Engineer: The target is a cytotoxic translational repressor of a toxin-antitoxin stability system from Cyanobacteriota, possibly just one domain of it.

Target sequence: MVNETKESQSIGLDLRYTRSFLVDLRDLEFSDQERIFALIFQKYRRIEHIYDLPGLVKLDAEGTLYRCTLDKYTIGLELKGNIIKFWRVLPTPVI

Starting nanobody: EVQLVESGGGVVQPGGSLRLSCVASRIIIKYLPMAWYRQTPGNQRDWLATISDRGITNYADSVKGRFTVSRDNAKNTVYLQMNSLRPEDTALYYCRDQFFSYWGQGTLVTVSS

Analyst: All the structures and binding effects here are computed predictions rather than measurements.

Engineer: The first round is R26Y, numbering straight along each chain without an antibody scheme. The binder's Arg26, in CDR1, only grazes the target's Leu59 and Asp60. Is the mutation favourable or unfavourable?

Analyst: Unfavourable, by prediction. Tyr26 finds no lasting contact, and the nanobody adopts a different pose. Losing a positive charge near an acidic target loop may matter, but such light contacts don't settle the cause. Arg26 stays.

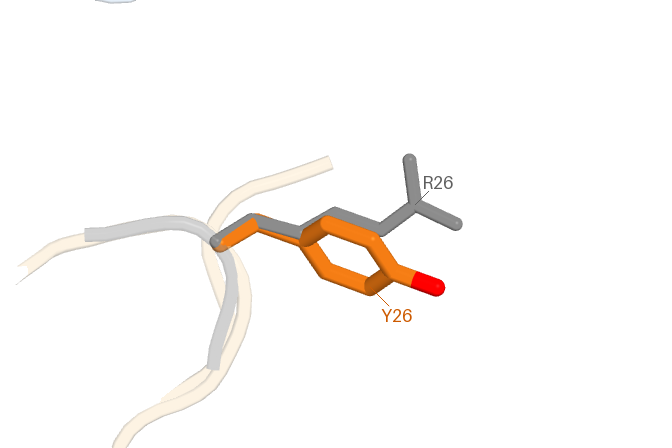
R26Y with the old binder laid onto the new pose, the old side chain gray and the new orange, and no target residue (blue in the close-ups) near enough to draw. Here and below, any dashes link polar atoms that lie close in one sampled model; the text follows the consensus of the predictions, so the two can differ.

Engineer: In CDR2, Asp53 forms a salt bridge with the target's Arg67. Does D53N hurt binding?

Analyst: Yes, it is predicted to. Asn53 only brushes Arg67 and Pro93, although the binder's Arg54 picks up the target's Ile95. Asparagine has aspartate's shape without its charge, so the lost salt bridge is the likely cost.

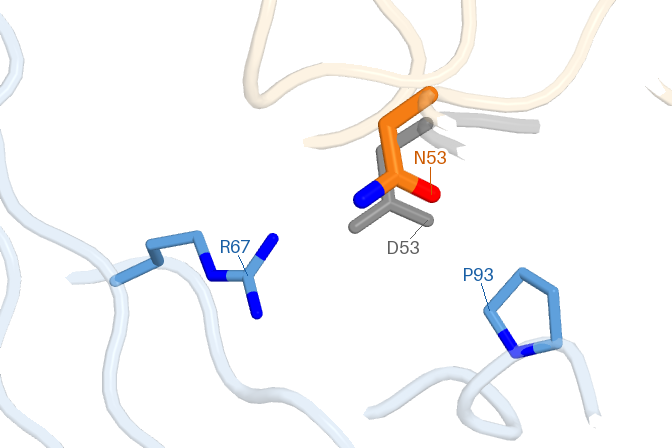
D53N beside the target's Arg67 and Pro93.

Engineer: Phe100, in CDR3, rests against the target's Leu59, Leu65, Gly76, Leu77 and Trp87. Does F100I weaken the interaction?

Analyst: No, the modelled interaction is essentially unaffected. Ile100 keeps Leu59, Leu65 and Trp87. The binder's Phe99 gains Leu59 and Trp87, and its Arg26 gains a backbone hydrogen bond to the target's Ala61, while its Ile27 and Tyr31 lose some packing. Those shifts may balance out. With no clear gain, Phe100 stays.

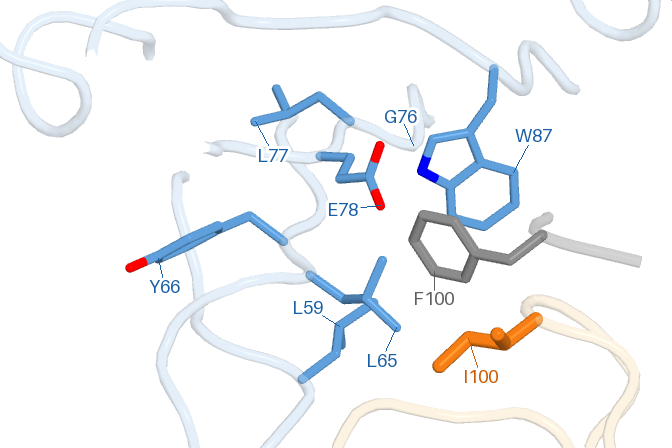
F100I among the target's Leu59, Leu65, Gly76, Leu77 and Trp87.

Engineer: Back to Asp53, the partner of the target's Arg67. Is D53K enhancing, neutral or detrimental?

Analyst: Strongly detrimental, in the prediction. No reliable binding pose emerges, so there are no new contacts to describe. Lysine would put a positive charge beside Arg67, probably turning attraction into repulsion.

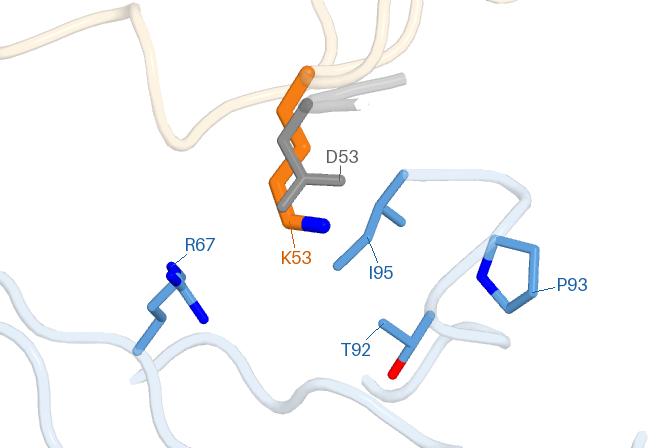
D53K near the target's Arg67, Thr92, Pro93 and Ile95.

Engineer: Next is I27W+F100E. The binder's Ile27, in CDR1, leans on the target's Leu65, and Phe100 covers the patch around Leu59, Leu65 and Trp87. Should I worry about binding?

Analyst: Yes, it is predicted to worsen greatly, and the complex can't be placed with confidence. Burying a carboxylate among nonpolar residues is usually costly, and tryptophan may crowd Leu65. Since the mutations come together, I can't divide the blame.

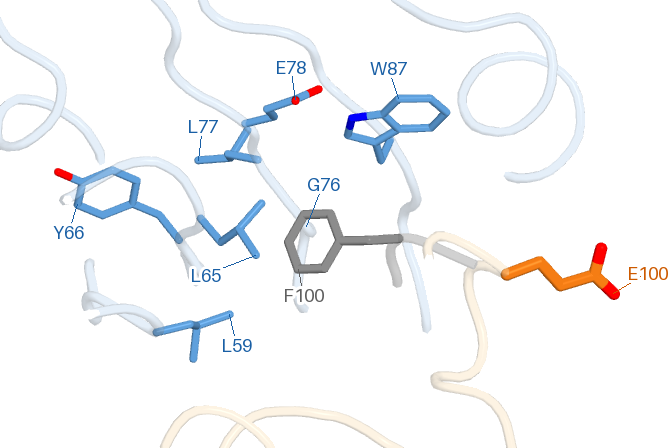
F100E, with the variant laid onto the earlier design's pose, near the target's Leu59, Leu65 and Trp87.

Engineer: Take I27L alone, at that same contact with the target's Leu65. Favourable or unfavourable?

Analyst: It is computed to be unfavourable. Leu27 makes only glancing contact with Leu59 and Leu65. Leucine is the same size as isoleucine but branches farther from the backbone, which suggests that shape matters here as well as hydrophobicity.

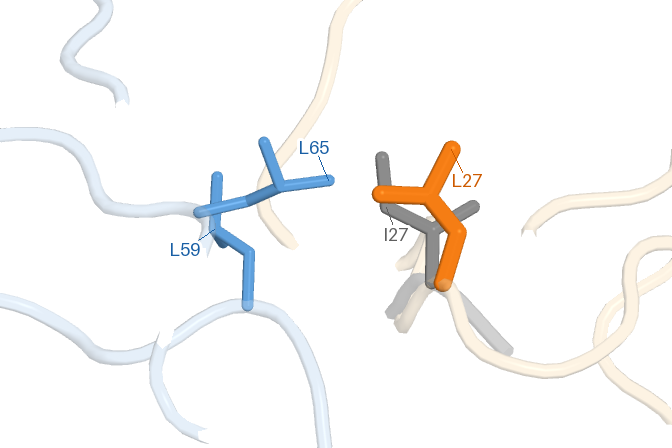
I27L next to the target's Leu59 and Leu65.

Engineer: F100R replaces the ring lying against the target's leucines and Trp87. Does it hurt binding?

Analyst: Yes, predicted binding suffers badly, and no trustworthy pose remains. Arginine's charged tip needs water or polar partners, which this greasy patch seems ill suited to supply.

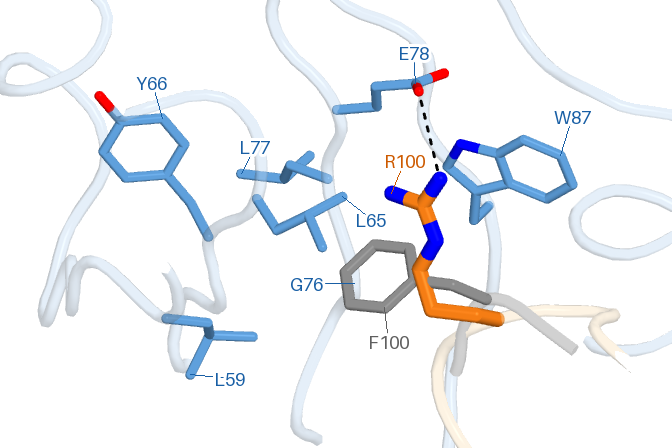
F100R with the target's Leu59, Leu65, Leu77 and Trp87.

Engineer: Tyr31, in CDR1, lies against the target's Val57, Leu59 and Arg67, with a backbone hydrogen bond to Arg67. Does Y31V weaken the interaction?

Analyst: Yes, the predicted weakening is large, with no dependable pose. Valine is probably too short to span the surface that the aromatic ring covers.

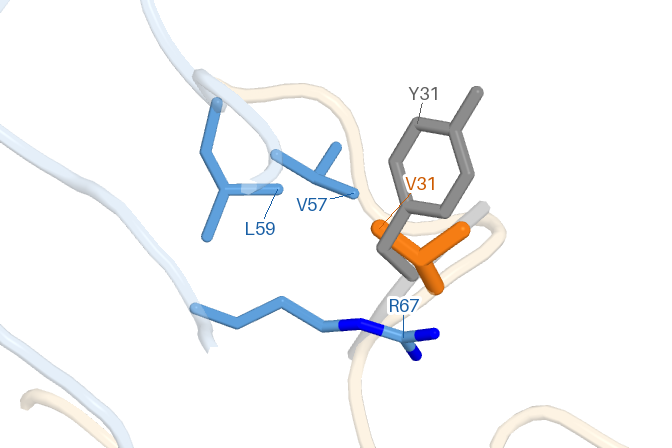
Y31V beside the target's Val57, Leu59 and Arg67.

Engineer: How would you classify F100L, given that Phe100 reaches the target's Leu59, Leu65, Gly76, Leu77 and Trp87?

Analyst: Detrimental to predicted affinity. Leu100 retains only Leu59 and Trp87. The binder's Pro33 and Phe99 gain contacts, but its Ile27 loses the target's Leu65 and its Ile56 loses Pro93. Isoleucine at position 100 holds on to Leu65, so that contact may be what separates the two isomers.

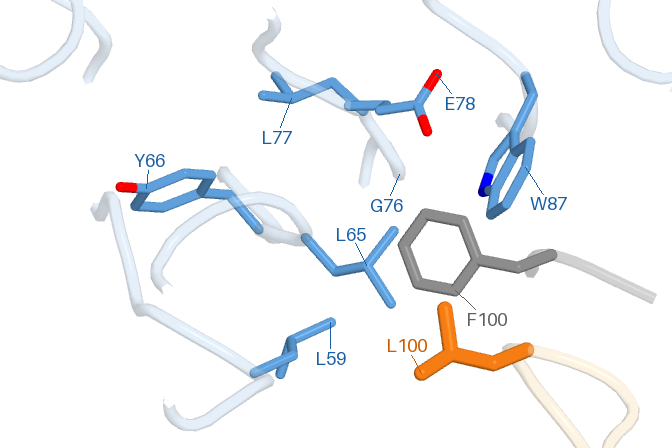
F100L among the target's Leu59, Leu65, Gly76 and Trp87.

Engineer: Ser52, in CDR2, sits against the target's Pro93. Should I be worried about S52G?

Analyst: No, it seems to leave predicted binding alone. Gly52 has no consistent contact with the target, so the serine's packing probably contributes little. The best design so far keeps Ser52.

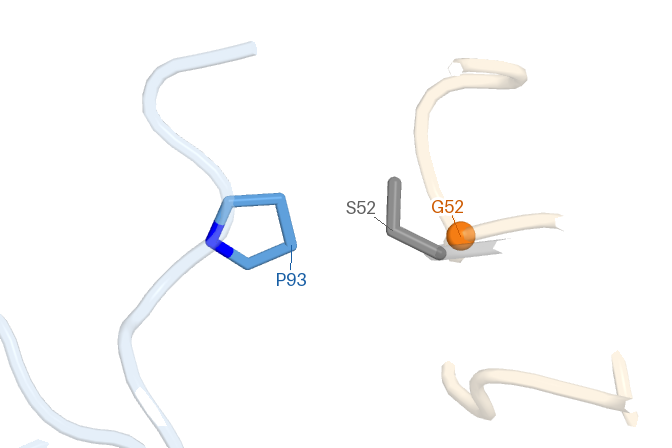
S52G near the target's Pro93.

Engineer: Now F100N, again at the ring that meets the target's Leu59, Leu65 and Trp87. Favourable or unfavourable?

Analyst: Predicted to be very unfavourable, with no convincing bound arrangement. Asparagine is uncharged, so charge can't be the whole problem at this position. The patch appears to need a nonpolar side chain of suitable shape.

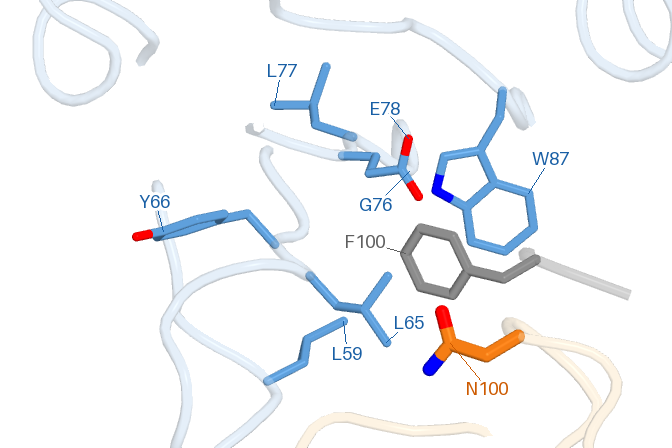
F100N with the target's Leu59, Leu65, Leu77 and Trp87.

Engineer: Ser101, in CDR3, has no persistent contact with the target. Does S101E hurt binding?

Analyst: No, it is predicted to help. Glu101 forms a salt bridge with the target's Arg88, hydrogen bonds to Ser20 and lies against Trp87. The longer, acidic side chain apparently reaches partners that serine can't. This becomes the best design so far.

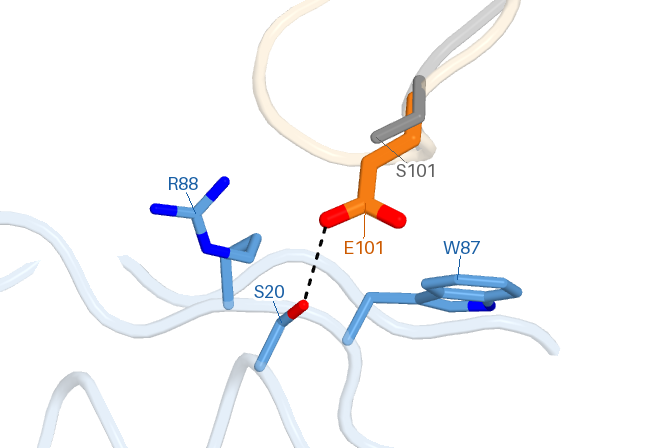
S101E with the target's Ser20, Trp87 and Arg88.

Engineer: With Glu101 in place, does N58D weaken the interaction? Asn58, in CDR2, makes no regular contact with the target.

Analyst: No, the computed interaction is about the same. Asp58 has no steady partner either. The binder's Arg96 no longer sits close to the target's like-charged Arg88, but that brings no clear benefit. An added acid presumably needs a partner to be useful. Asn58 stays.

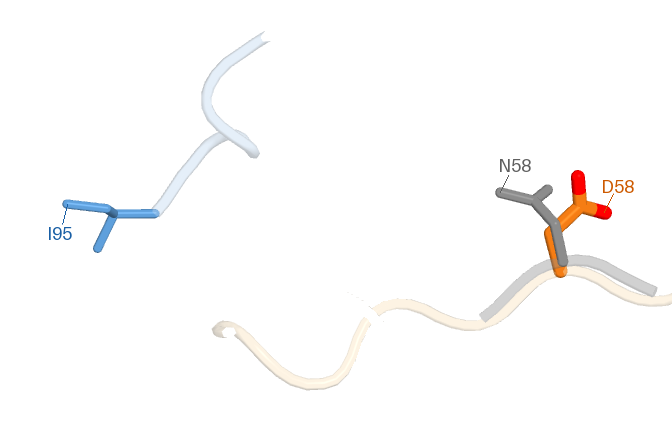
N58D with the target's Ile95.

Engineer: Classify R54V+F99L. Arg54, in CDR2, skims the target's Thr92 and Pro93. Phe99, in CDR3, lies across its Arg67, Thr74, Ile75, Gly76 and Leu90.

Analyst: Enhancing, as modelled. Val54 lightly touches Pro93, Leu99 sits on Thr74 and Gly76, and the binder's Pro33 gains the target's Val94. Meanwhile the binder's Arg26 loses a salt bridge to Glu62, its Gln98 a backbone hydrogen bond to Arg88, and its Glu101 the packing with Trp87. These contacts don't explain the gain, and neither mutation can be credited alone. Both enter the best design so far.

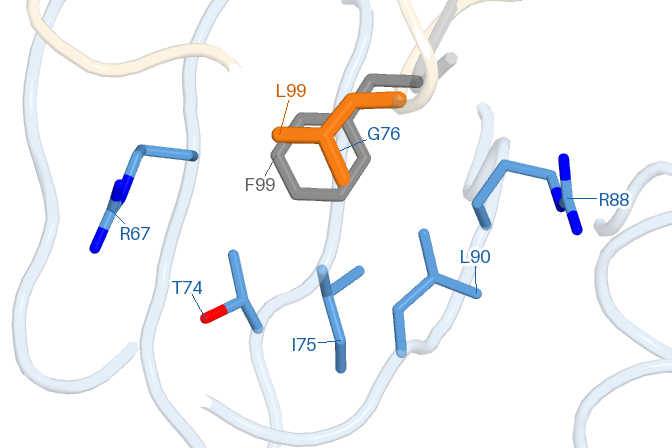
F99L near the target's Arg67, Thr74, Gly76 and Leu90.

Engineer: In that design, CDR3's Gln98 only just reaches the target's Arg88 and Leu90. Should Q98E worry me?

Analyst: No, it is expected to enhance binding. Glu98 restores the backbone hydrogen bond to Arg88. The binder's Ser52 and Leu99 gain packing with Pro93 and Leu90 respectively, while its Pro33 and Thr50 lose Val94 and Ile95. Negative charge near Arg88 may help, though Glu98 shows no salt bridge. It is carried forward.

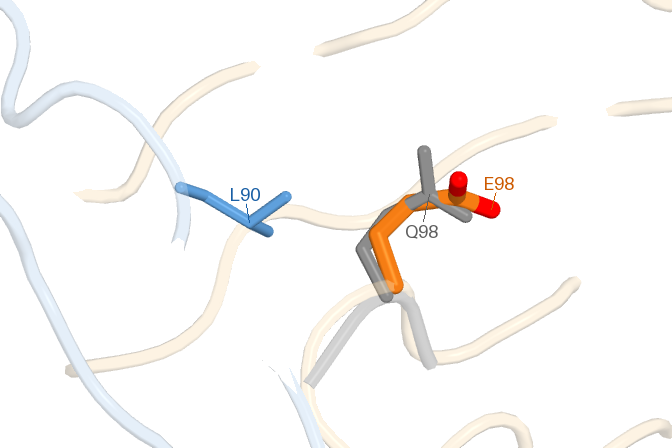
Q98E beside the target's Leu90.

Engineer: The binder's Asp53 still pairs with the target's Arg67. Is D53P favourable or unfavourable?

Analyst: The prediction is unfavourable. Pro53 makes only faint contact with Arg67, and the binder's Leu99 now touches that arginine. Like asparagine and lysine, proline can't supply the negative charge, which is the likeliest common cause. Asp53 stays.

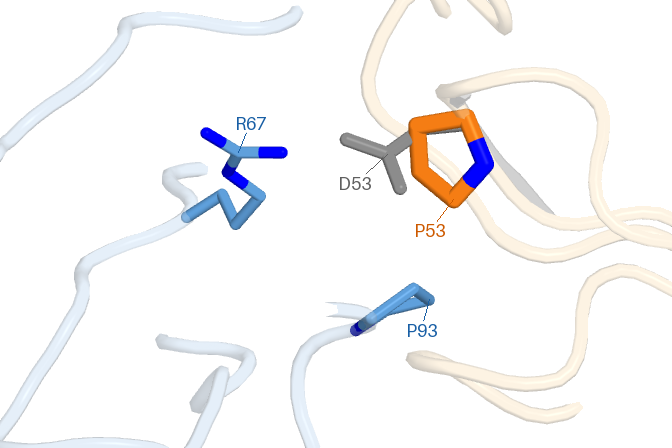
D53P near the target's Arg67 and Pro93.

Engineer: The binder's Leu99 rests on the target's Thr74, Ile75, Gly76 and Leu90. Does L99Y hurt binding?

Analyst: Yes, the predicted loss is large. Tyr99 contacts Arg67, Thr74, Gly76 and Leu90 and hydrogen bonds to Thr74, while the binder's Glu101 trades packing with Arg88 for Trp87. The contacts don't account for such a drop. Phenylalanine fits here in earlier designs, so the hydroxyl may be awkward to accommodate. Leu99 stays.

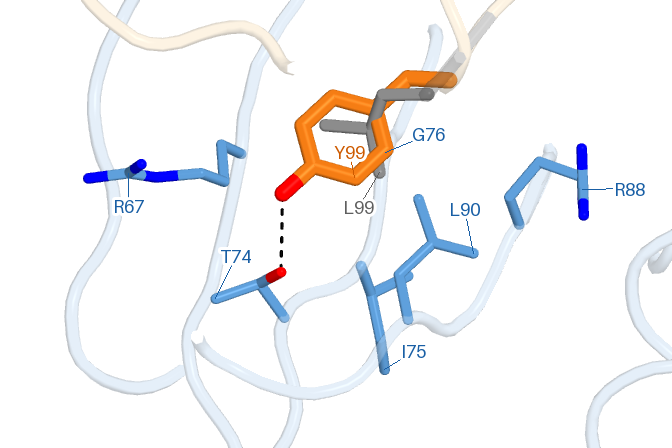
L99Y with the target's Arg67, Thr74, Gly76 and Leu90.

Engineer: Does I56L+L99P weaken the interaction? Ile56, in CDR2, lies against the target's Pro93 and Ile95, and Leu99 against its Thr74, Ile75, Gly76 and Leu90.

Analyst: Yes, the modelled interaction is much weaker. Leu56 hardly reaches Pro93. Pro99 keeps Thr74 and Leu90 and forms a backbone hydrogen bond with Arg88, but the binder's Glu98 loses its own bond to that residue. New packing by the binder's Leu32 and Glu98 evidently doesn't compensate. Looser CDR2 packing or a constrained CDR3 backbone could be responsible, and neither mutation is kept.

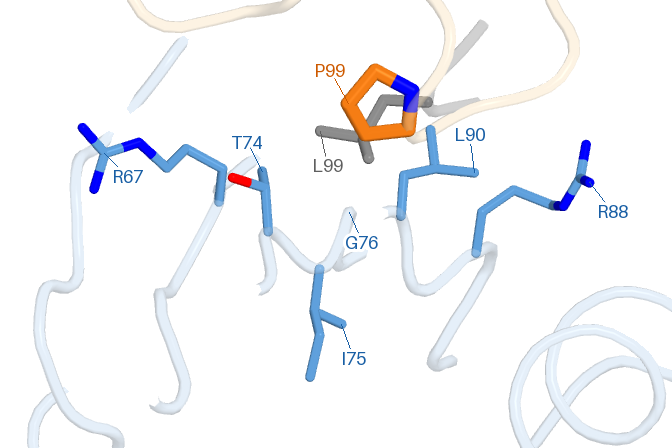
L99P near the target's Thr74, Gly76, Arg88 and Leu90.

Engineer: Which design is best overall?

Analyst: The one carrying R54V+Q98E+L99 in place of the original residues, together with Glu101: in full, R54V+Q98E+F99L+S101E. It is predicted to bind far better than the start, and its interface is modelled with confidence.

Final sequence: EVQLVESGGGVVQPGGSLRLSCVASRIIIKYLPMAWYRQTPGNQRDWLATISDVGITNYADSVKGRFTVSRDNAKNTVYLQMNSLRPEDTALYYCRDELFEYWGQGTLVTVSS

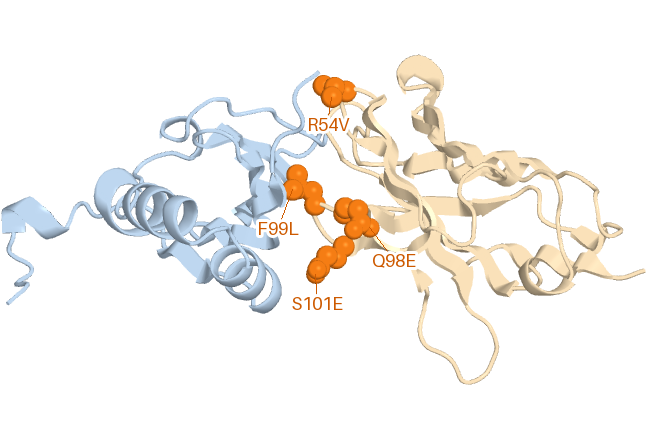
The whole final complex, with the target pale blue, the binder pale orange and the side chains that differ from the start as orange spheres.

Engineer: So what does this target want from a binder?

Analyst: The predictions favour nonpolar cover for its strands and nearby loops, with acids placed by its arginines. The binder's position 100 needs a well-fitting hydrophobe against the target's Leu59, Leu65 and Trp87: phenylalanine, or about equally isoleucine. In CDR1, they favour Tyr31 over the target's Val57, Leu59 and Arg67, Ile27 against Leu65, and Arg26, which pairs with Glu62 in the final model. The binder's Ile28 adds a backbone hydrogen bond with Leu59, though it is never varied.

For charge, they favour the binder's Asp53 opposite the target's Arg67, and its Glu98 and Glu101 by Arg88. The binder's Leu99 covers Thr74 to Gly76 and Leu90, while its Val54 and Ile56 meet Pro93 and Ile95, although Val54 and Leu99 are supported only as a pair.

The predictions argue against polar or charged residues at binder position 100, losing the acid at 53, shrinking Tyr31 to valine, and tyrosine at 26 or 99. Even leucine is predicted to weaken binding at 27 and 100, so a hydrophobe's shape needs as much care as its chemistry.